Interviewer: What surface does this nanobody cover on its target, an HTH araC/xylS-type domain-containing protein from Eubacteriales?

Designer: The end of a helix, the loop that follows it, and some nearby hydrophobic side chains. Every structure and binding outcome here is a computed prediction, not a measurement.

Interviewer: The target sequence is: MPREKEAYRDNLEALKSFLHGKYKDNRHLMTIKDVCEYLGRSFDYVQKHYNIDKKGISIETFARNLS

The starting binder is: QVQLVESVGGLVQPGDSLRLSCAASGPTFDDYNFAWFRQVPGKEREFVSHIGRYGPTFYADSVEGRFTISRDSAKRTVYLQMNTLAPEDTAAYYCAAADAGGGISDDPSDFDSWGQGTLVTVSS

Computed backbone of the complex, before any changes:
């Protein structure tokens, strides 16, 4: 597989595991607070470096940003 | 209450690699975010790299592509792999830890626990 696709897949699976561990369901939407917790970074950092809608961000979109 | 101890640094030549380790003692290694900072005498501590409890990593622009932070829960250790070292990398390197519940910035004041520091000298 191309290295780009492997990174995306790894990030997506890690995000799925994170949300499942936290919420015990199969949701695909992260709040900005979820993003902060996953990254271990402050709200100000996340707001500055990521474009996250008030409704949140999908794990698919976020996994692409991380790749 | 986590205690941090950095490995011995060293004197190296430009272009060399060096790996620092930071042993963390105390309960609950997995509850911490870890970072490396460095300091040249007379200057403020400079952010180098950060690793969150879930694995995401971040780097200062000056080291991105050359340095890699990692953590090993089984060994309760954080590492900084430094490749392609240059004289500008000469500094005292400190590992730091913060409770992962709060999130952190690149500011030293966000970190509650610090190692003693270890000197890395890259000859000019």
């Amino acid at each position: 597989m191309p290295r780009e696709k492997e990174a995306y897949r790894d990030n997506l699976e890690a995000l799925k595991s994170f949300l499942h561990g936290k919420y015990k369901d199969n949701r695909h939407l992260m709040t900005i607070k979820d993003v902060c917790e996953y990254l271990g970074r402050s709200f100000d950092y996340v707001q500055k470096h990521y474009n996250i809608d008030k409704k949140g961000i999908s794990i698919e979109t976020f996994a692409r940003n991380l790749s | 209450q986590v205690q941090l101890v950095e490995s011995v640094g060293g004197l190296v030549q430009p272009g060399d690699s060096l790996r620092l380790s930071c042993a963390a003692s105390g309960p609950t290694f997995d509850d911490y975010n870890f970072a490396w900072f460095r300091q040249v005498p007379g200057k403020e501590r400079e952010f180098v790299s950060h690793i969150g409890r879930y694995g995401p990593t971040f780097y200062a622009d000056s080291v991105e592509g050359r340095f890699t932070i990692s953590r090993d829960s089984a060994k309760r250790t954080v590492y900084l792999q430094m490749n392609t070292l240059a004289p500008e990398d000469t500094a005292a390197y400190y590992c730091a830890a913060a409770d992962a519940g709060g999130g952190i910035s690149d500011d030293p004041s966000d970190f509650d626990s610090w190692g003693q520091g270890t000197l890395v000298t890259v000859s000019s």

Numbering each chain sequentially, with no antibody scheme, how do they meet?

Designer: The binder's CDR2 loop lays His50, Tyr54, Pro56 and Phe58 over target residues Glu37 to Arg41, plus Phe18 and Tyr45. From CDR3, Ile104 and Asp106 engage the target loop, Gly40 to Ser42. This is our initial working design, and each mutant is compared with the best so far.

Interviewer: Would isoleucine in place of binder Tyr54 tighten or loosen the modelled grip?

Designer: Loosen it greatly, the prediction says. The tyrosine rests against target Phe18, Glu37 and Tyr38 and hydrogen-bonds to Glu37. With isoleucine, no reliable binding arrangement emerges, perhaps because it offers neither the broad ring nor the hydroxyl.

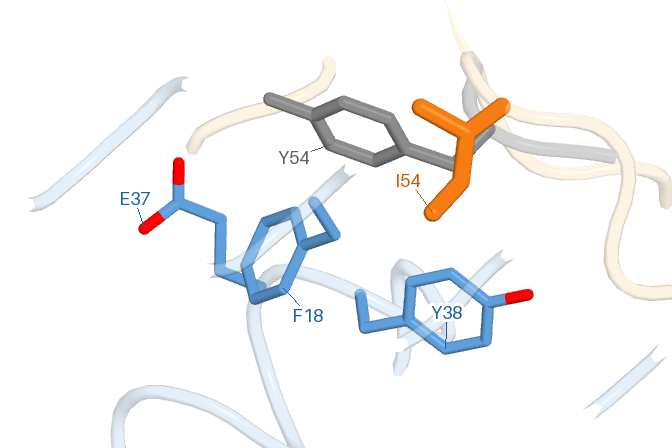
Isoleucine (orange) in place of Tyr54 (gray), overlaid on the earlier pose, with target Phe18, Glu37 and Tyr38 (blue). Only one of the repeated predictions is pictured each time, with dashes for its possible hydrogen bonds; some don't hold up in repeat predictions, and the text doesn't count them.

Interviewer: Does arginine in place of Tyr54, with threonine in place of Ile104, favour binding or disfavour it?

Designer: It strongly disfavours predicted binding. The binder loses its aromatic side chain at 54 and cannot be placed confidently, leaving the backbone bonds from 104 to the target loop uncertain too. This pair alone cannot separate the replacements.

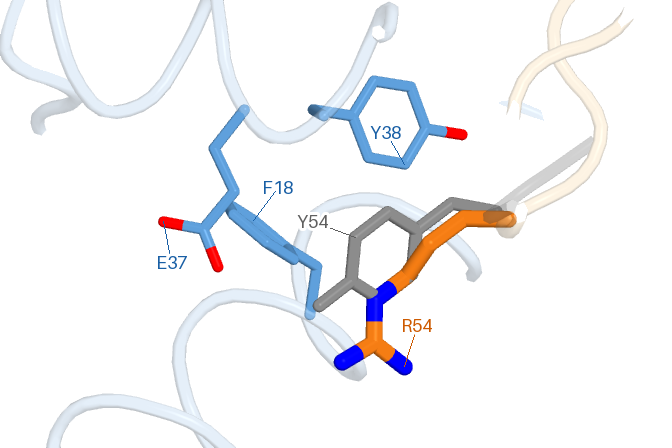
Arginine in place of Tyr54, overlaid on the earlier pose, with target Phe18, Glu37 and Tyr38.

Interviewer: Valine in place of Tyr54 and tyrosine in place of Ile104: good idea or bad for binding?

Designer: Bad; predicted binding drops sharply, with no dependable pose. Valine may be too short to reach the target's aromatic residues, and tyrosine may crowd the loop where binder Ile104 bonds through its backbone.

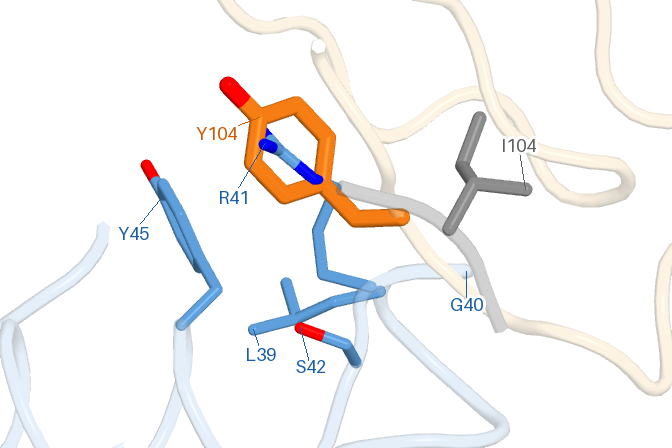
Tyrosine in place of Ile104, overlaid on the earlier pose, with target Leu39 to Ser42 and Tyr45.

Interviewer: If we put aspartate in place of Pro56, do we lose affinity?

Designer: Yes, predicted affinity falls steeply. Proline sits against target Tyr38 and Leu39, whereas the mutant finds no convincing fit. Burying a charge on that greasy surface is probably costly.

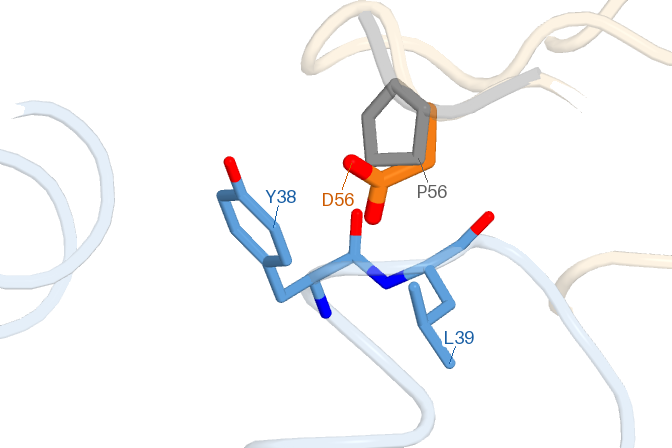
Aspartate in place of Pro56, overlaid on the earlier pose, with target Tyr38 and Leu39.

Interviewer: Would threonine in place of Ile104, alone, tighten or loosen the grip?

Designer: Tighten it greatly, as modelled, and this becomes the working design. The backbone hydrogen bonds to target Gly40, Arg41 and Ser42 persist, and threonine's hydroxyl adds a bond to the Gly40 backbone. A small polar group seems to suit this loop. It also points to arginine as the trouble in the earlier pair.

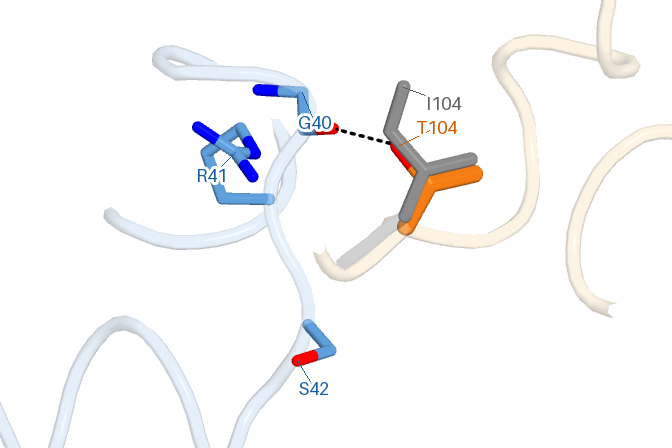
Threonine in place of Ile104, with target Gly40, Arg41 and Ser42.

Interviewer: Does leucine in place of Asn33, in CDR1, favour binding or disfavour it?

Designer: Disfavours it heavily, by prediction. In the working design, asparagine hydrogen-bonds to the backbone of target Gly40. Leucine is similar in size but cannot make that bond, which may be why its complex is poorly defined.

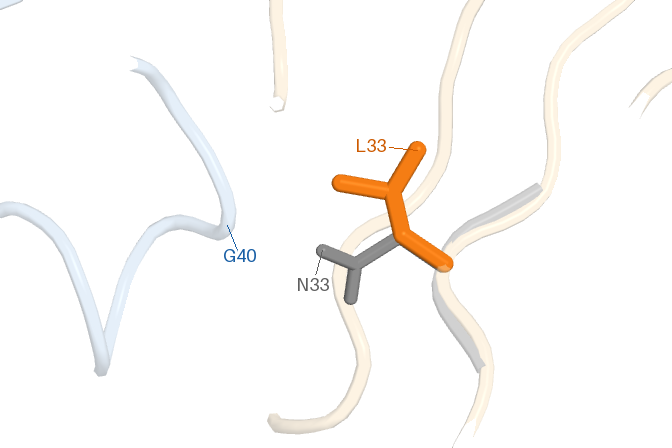
Leucine in place of Asn33, overlaid on the earlier pose, with target Gly40.

Interviewer: Serine in place of Asn33 and threonine in place of CDR3's Gly103: good idea or bad?

Designer: Bad; expected binding is far weaker, and the binder's placement is uncertain. Serine may not reach target Gly40 as asparagine does, while threonine adds bulk where glycine only grazes the target loop. Either could be responsible.

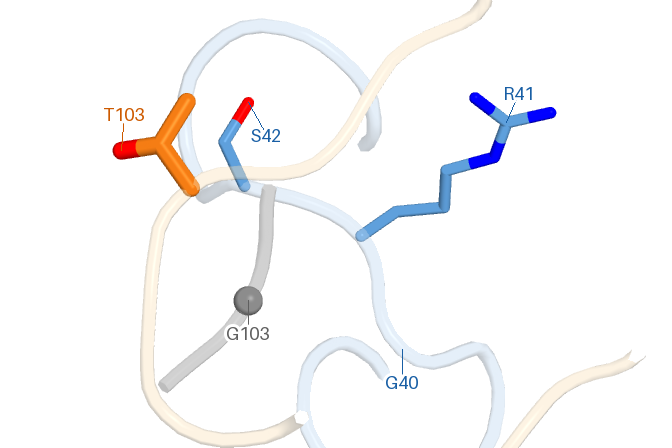
Threonine in place of Gly103, with target Gly40, Arg41 and Ser42.

Interviewer: With just glutamine in place of Gly103, do we lose affinity?

Designer: Yes, computed affinity falls. Glutamine gains a hydrogen bond to the backbone of target Phe43, but binder Asn33 and the Thr104 backbone lose theirs to target Gly40. Accommodating a side chain here seems to disturb the neighbours.

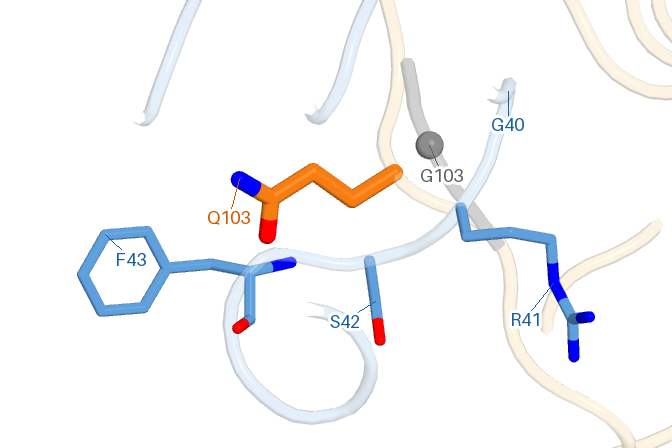
Glutamine in place of Gly103, with target Gly40 to Phe43.

Interviewer: Would lysine in place of Tyr54 tighten or loosen the grip?

Designer: Loosen it markedly, in the prediction, leaving no trustworthy pose. Lysine might look like a partner for target Glu37, but a flexible charged chain apparently cannot replace a ring lying against target Phe18 and Tyr38.

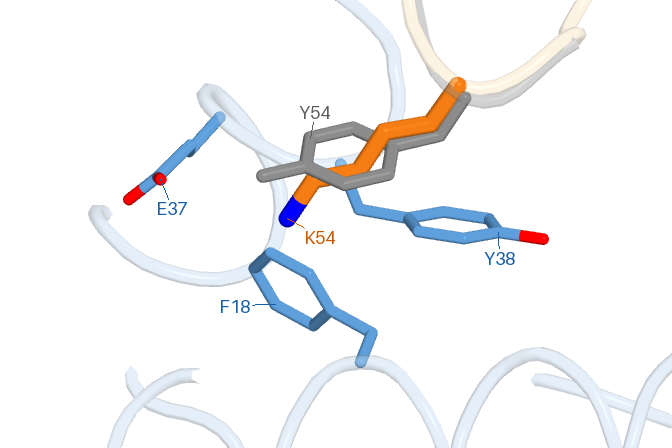
Lysine in place of Tyr54, overlaid on the earlier pose, with target Phe18, Glu37 and Tyr38.

Interviewer: Does threonine in place of Asn33, with valine in place of Gly103, favour binding or disfavour it?

Designer: It strongly disfavours modelled binding. Valine presses against target Cys36 and the loop that glycine only skims, while threonine merely brushes target Gly40, without asparagine's hydrogen bond. Added packing does not guarantee a gain, though neither replacement is isolated here.

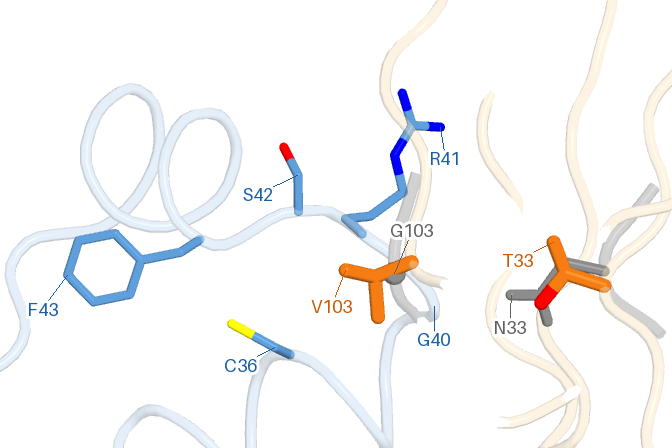
Valine in place of Gly103 and threonine in place of Asn33, with target Cys36 and Gly40 to Phe43.

Interviewer: Isoleucine in place of both Gly103 and Thr104: good idea or bad?

Designer: Bad; predicted binding plunges, and no credible complex emerges. This removes the hydroxyl that bonds to target Gly40, undoing the earlier gain, and adds a branched neighbour that may obstruct close backbone contact.

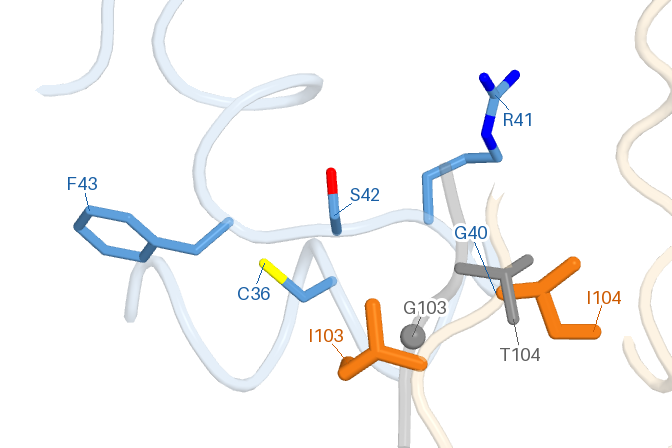
Isoleucine in place of both Gly103 and Thr104, with target Cys36 and Gly40 to Phe43.

Interviewer: If we put tyrosine in place of Pro56 and lysine in place of CDR3's Gly101, do we lose affinity?

Designer: No, we are predicted to gain it, and both enter the working design. Tyrosine keeps proline's contacts with target Tyr38 and Leu39 and extends to Leu66. A backbone bond to target Arg41 also shifts from binder Thr104 to Ser105. Position 101 makes no consistent contact before or after, so wider hydrophobic coverage is a plausible explanation, but the two effects are not separated.

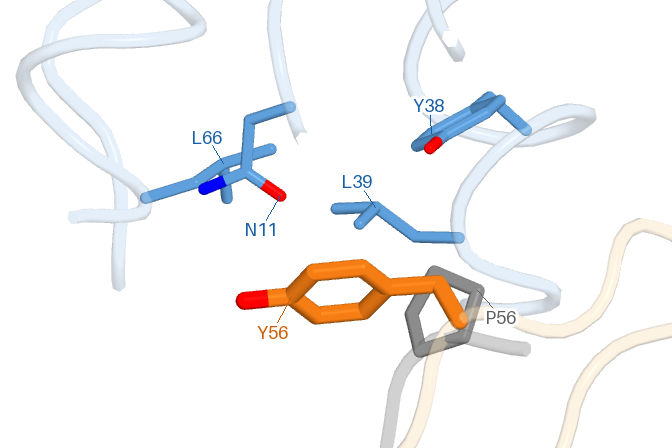
Tyrosine in place of Pro56, with target Asn11, Tyr38, Leu39 and Leu66.

Interviewer: Would serine in place of Gly52, in CDR2, and glycine in place of Ser105, in CDR3, tighten or loosen the grip?

Designer: Tighten it, as computed, so both are carried forward. Glycine at 52 scarcely meets target Leu39 and Gly40; serine nestles against Leu39 and hydrogen-bonds to the Tyr38 backbone. Position 105 keeps its backbone bond to target Arg41, which needs no side chain. Either replacement may contribute. Binder Asn33 loses its bond to target Gly40, so that bond is evidently dispensable in this setting.

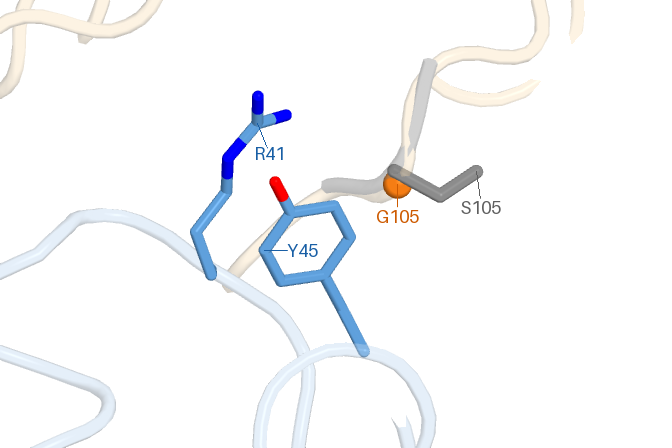
Glycine in place of Ser105, with target Arg41 and Tyr45.

Interviewer: Does glutamine in place of Tyr56, with arginine in place of Thr104, favour binding or disfavour it?

Designer: Disfavours it severely, in the model. Glutamine retains target Tyr38 and Leu39 but misses Leu66. Arginine gives up threonine's backbone pairing with target Gly40 and Ser42. Target Arg41 also loses its packing with binder His50 and its bond to Gly105, suggesting a wider disturbance around the loop.

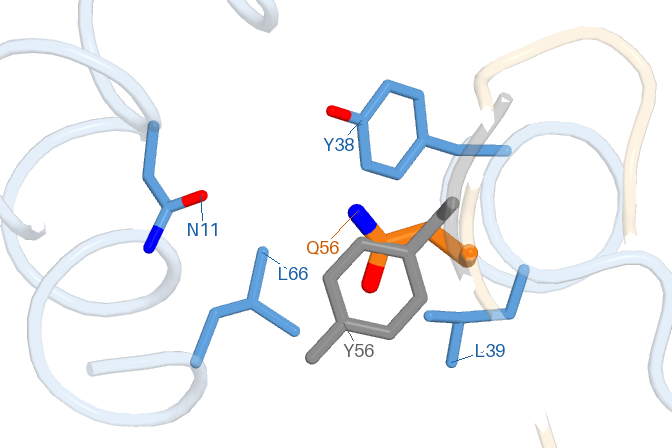
Glutamine in place of Tyr56, with target Asn11, Tyr38, Leu39 and Leu66.

Interviewer: Isoleucine in place of Tyr54, now in this working design: good idea or bad?

Designer: Bad; predicted binding again drops sharply, without a reliable pose. The gains elsewhere apparently cannot make up for tyrosine's packing against target Phe18 and Tyr38 and its bond to Glu37.

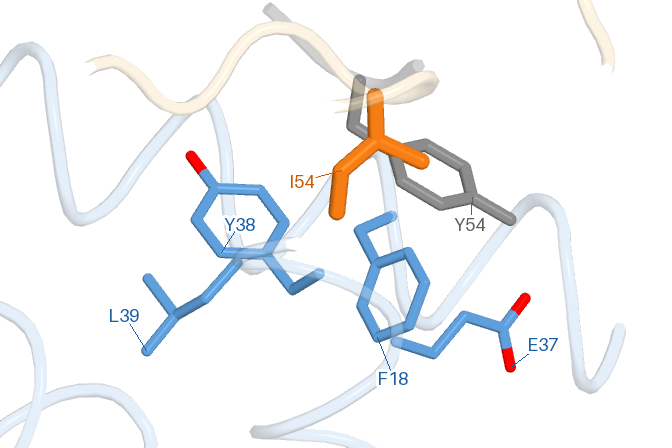
Isoleucine in place of Tyr54, overlaid on the earlier pose, with target Phe18 and Glu37 to Leu39.

Interviewer: With histidine in place of both Tyr56 and Thr104, do we lose affinity?

Designer: Yes, expected affinity falls a long way. Yet His56 still meets target Tyr38, Leu39 and Leu66. His104 keeps the backbone pairing with target Ser42 but bonds to Gly40 through its side chain instead, and binder His50 loses its own bond to Gly40. That rearrangement may matter, though the contacts do not fully explain so large a drop.

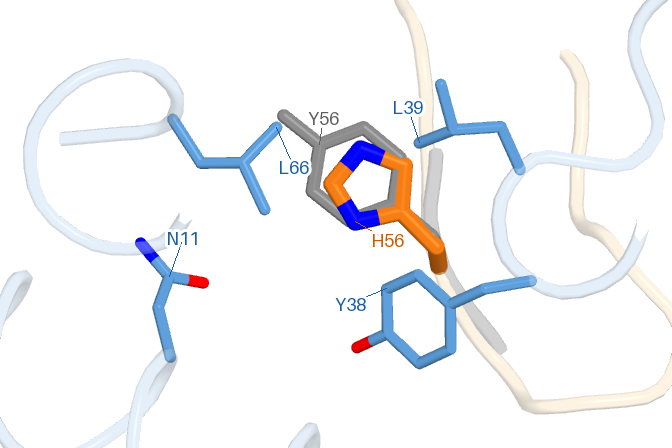
Histidine in place of Tyr56, with target Asn11, Tyr38, Leu39 and Leu66.

Interviewer: Would phenylalanine in place of Tyr54 and serine in place of Thr104 tighten or loosen the grip?

Designer: Loosen it greatly, by prediction, with no well-supported placement. Phenylalanine lacks the hydroxyl that bonds to target Glu37. Serine lacks threonine's methyl group, which may steady the backbone against target Gly40 and Ser42. Both replacements are conservative, and the cost could come from either or both.

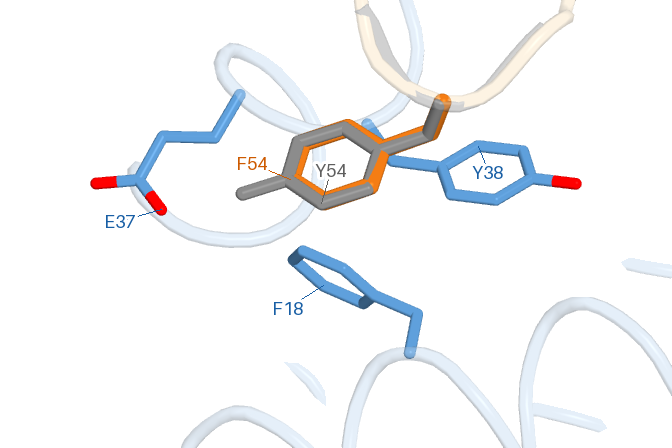
Phenylalanine in place of Tyr54, with target Phe18, Glu37 and Tyr38.

Interviewer: Does phenylalanine in place of Gly103, with asparagine in place of Asp106, favour binding or disfavour it?

Designer: It strongly disfavours computed binding. Phenylalanine spreads over target Cys36, Glu37 and the loop glycine only grazes, while asparagine reduces the salt bridge with target Arg41 to a hydrogen bond. Lost charge pairing, added bulk or both could explain it.

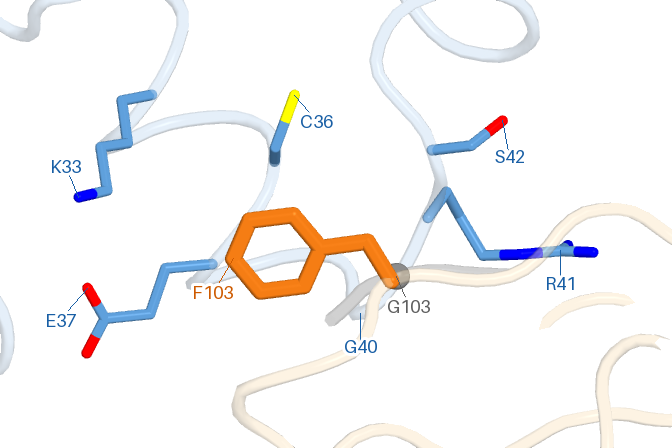
Phenylalanine in place of Gly103, with target Lys33, Cys36, Glu37 and Gly40 to Ser42.

Interviewer: Which design comes out best overall?

Designer: This one: QVQLVESVGGLVQPGDSLRLSCAASGPTFDDYNFAWFRQVPGKEREFVSHISRYGYTFYADSVEGRFTISRDSAKRTVYLQMNTLAPEDTAAYYCAAADAKGGTGDDPSDFDSWGQGTLVTVSS

It carries serine in place of Gly52, tyrosine in place of Pro56, lysine in place of Gly101, threonine in place of Ile104 and glycine in place of Ser105. It is predicted to bind far better than the start, with a confidently modelled interface.

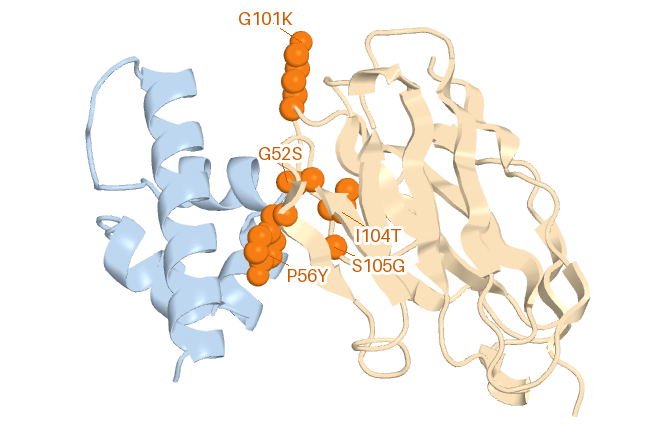
The whole final complex, with the target pale blue, the binder pale orange and side chains that differ from the start as orange spheres.

Interviewer: So what does this target want from a binder?

Designer: The predictions favour aromatic CDR2 side chains over its helical surface. Binder Tyr54 covers target Phe18 and Tyr38 and bonds to Glu37; binder Tyr56 spans target Tyr38, Leu39 and Leu66. Binder Phe58 and His50, never varied, pack around target Arg41, while His50 and Ser52 supply hydrogen bonds to the target's backbone.

Along the target loop, they favour compact CDR3 residues: glycine at 103, threonine at 104 pairing backbone to backbone, glycine at 105 bonding to target Arg41, and aspartate at 106 matching that arginine's charge.

They argue against replacing binder Tyr54 or Asn33, putting a negative charge at 56, or adding bulk at 103. Large side chains at 104 and a neutral residue at 106 also look best avoided, although most of that evidence comes from paired replacements.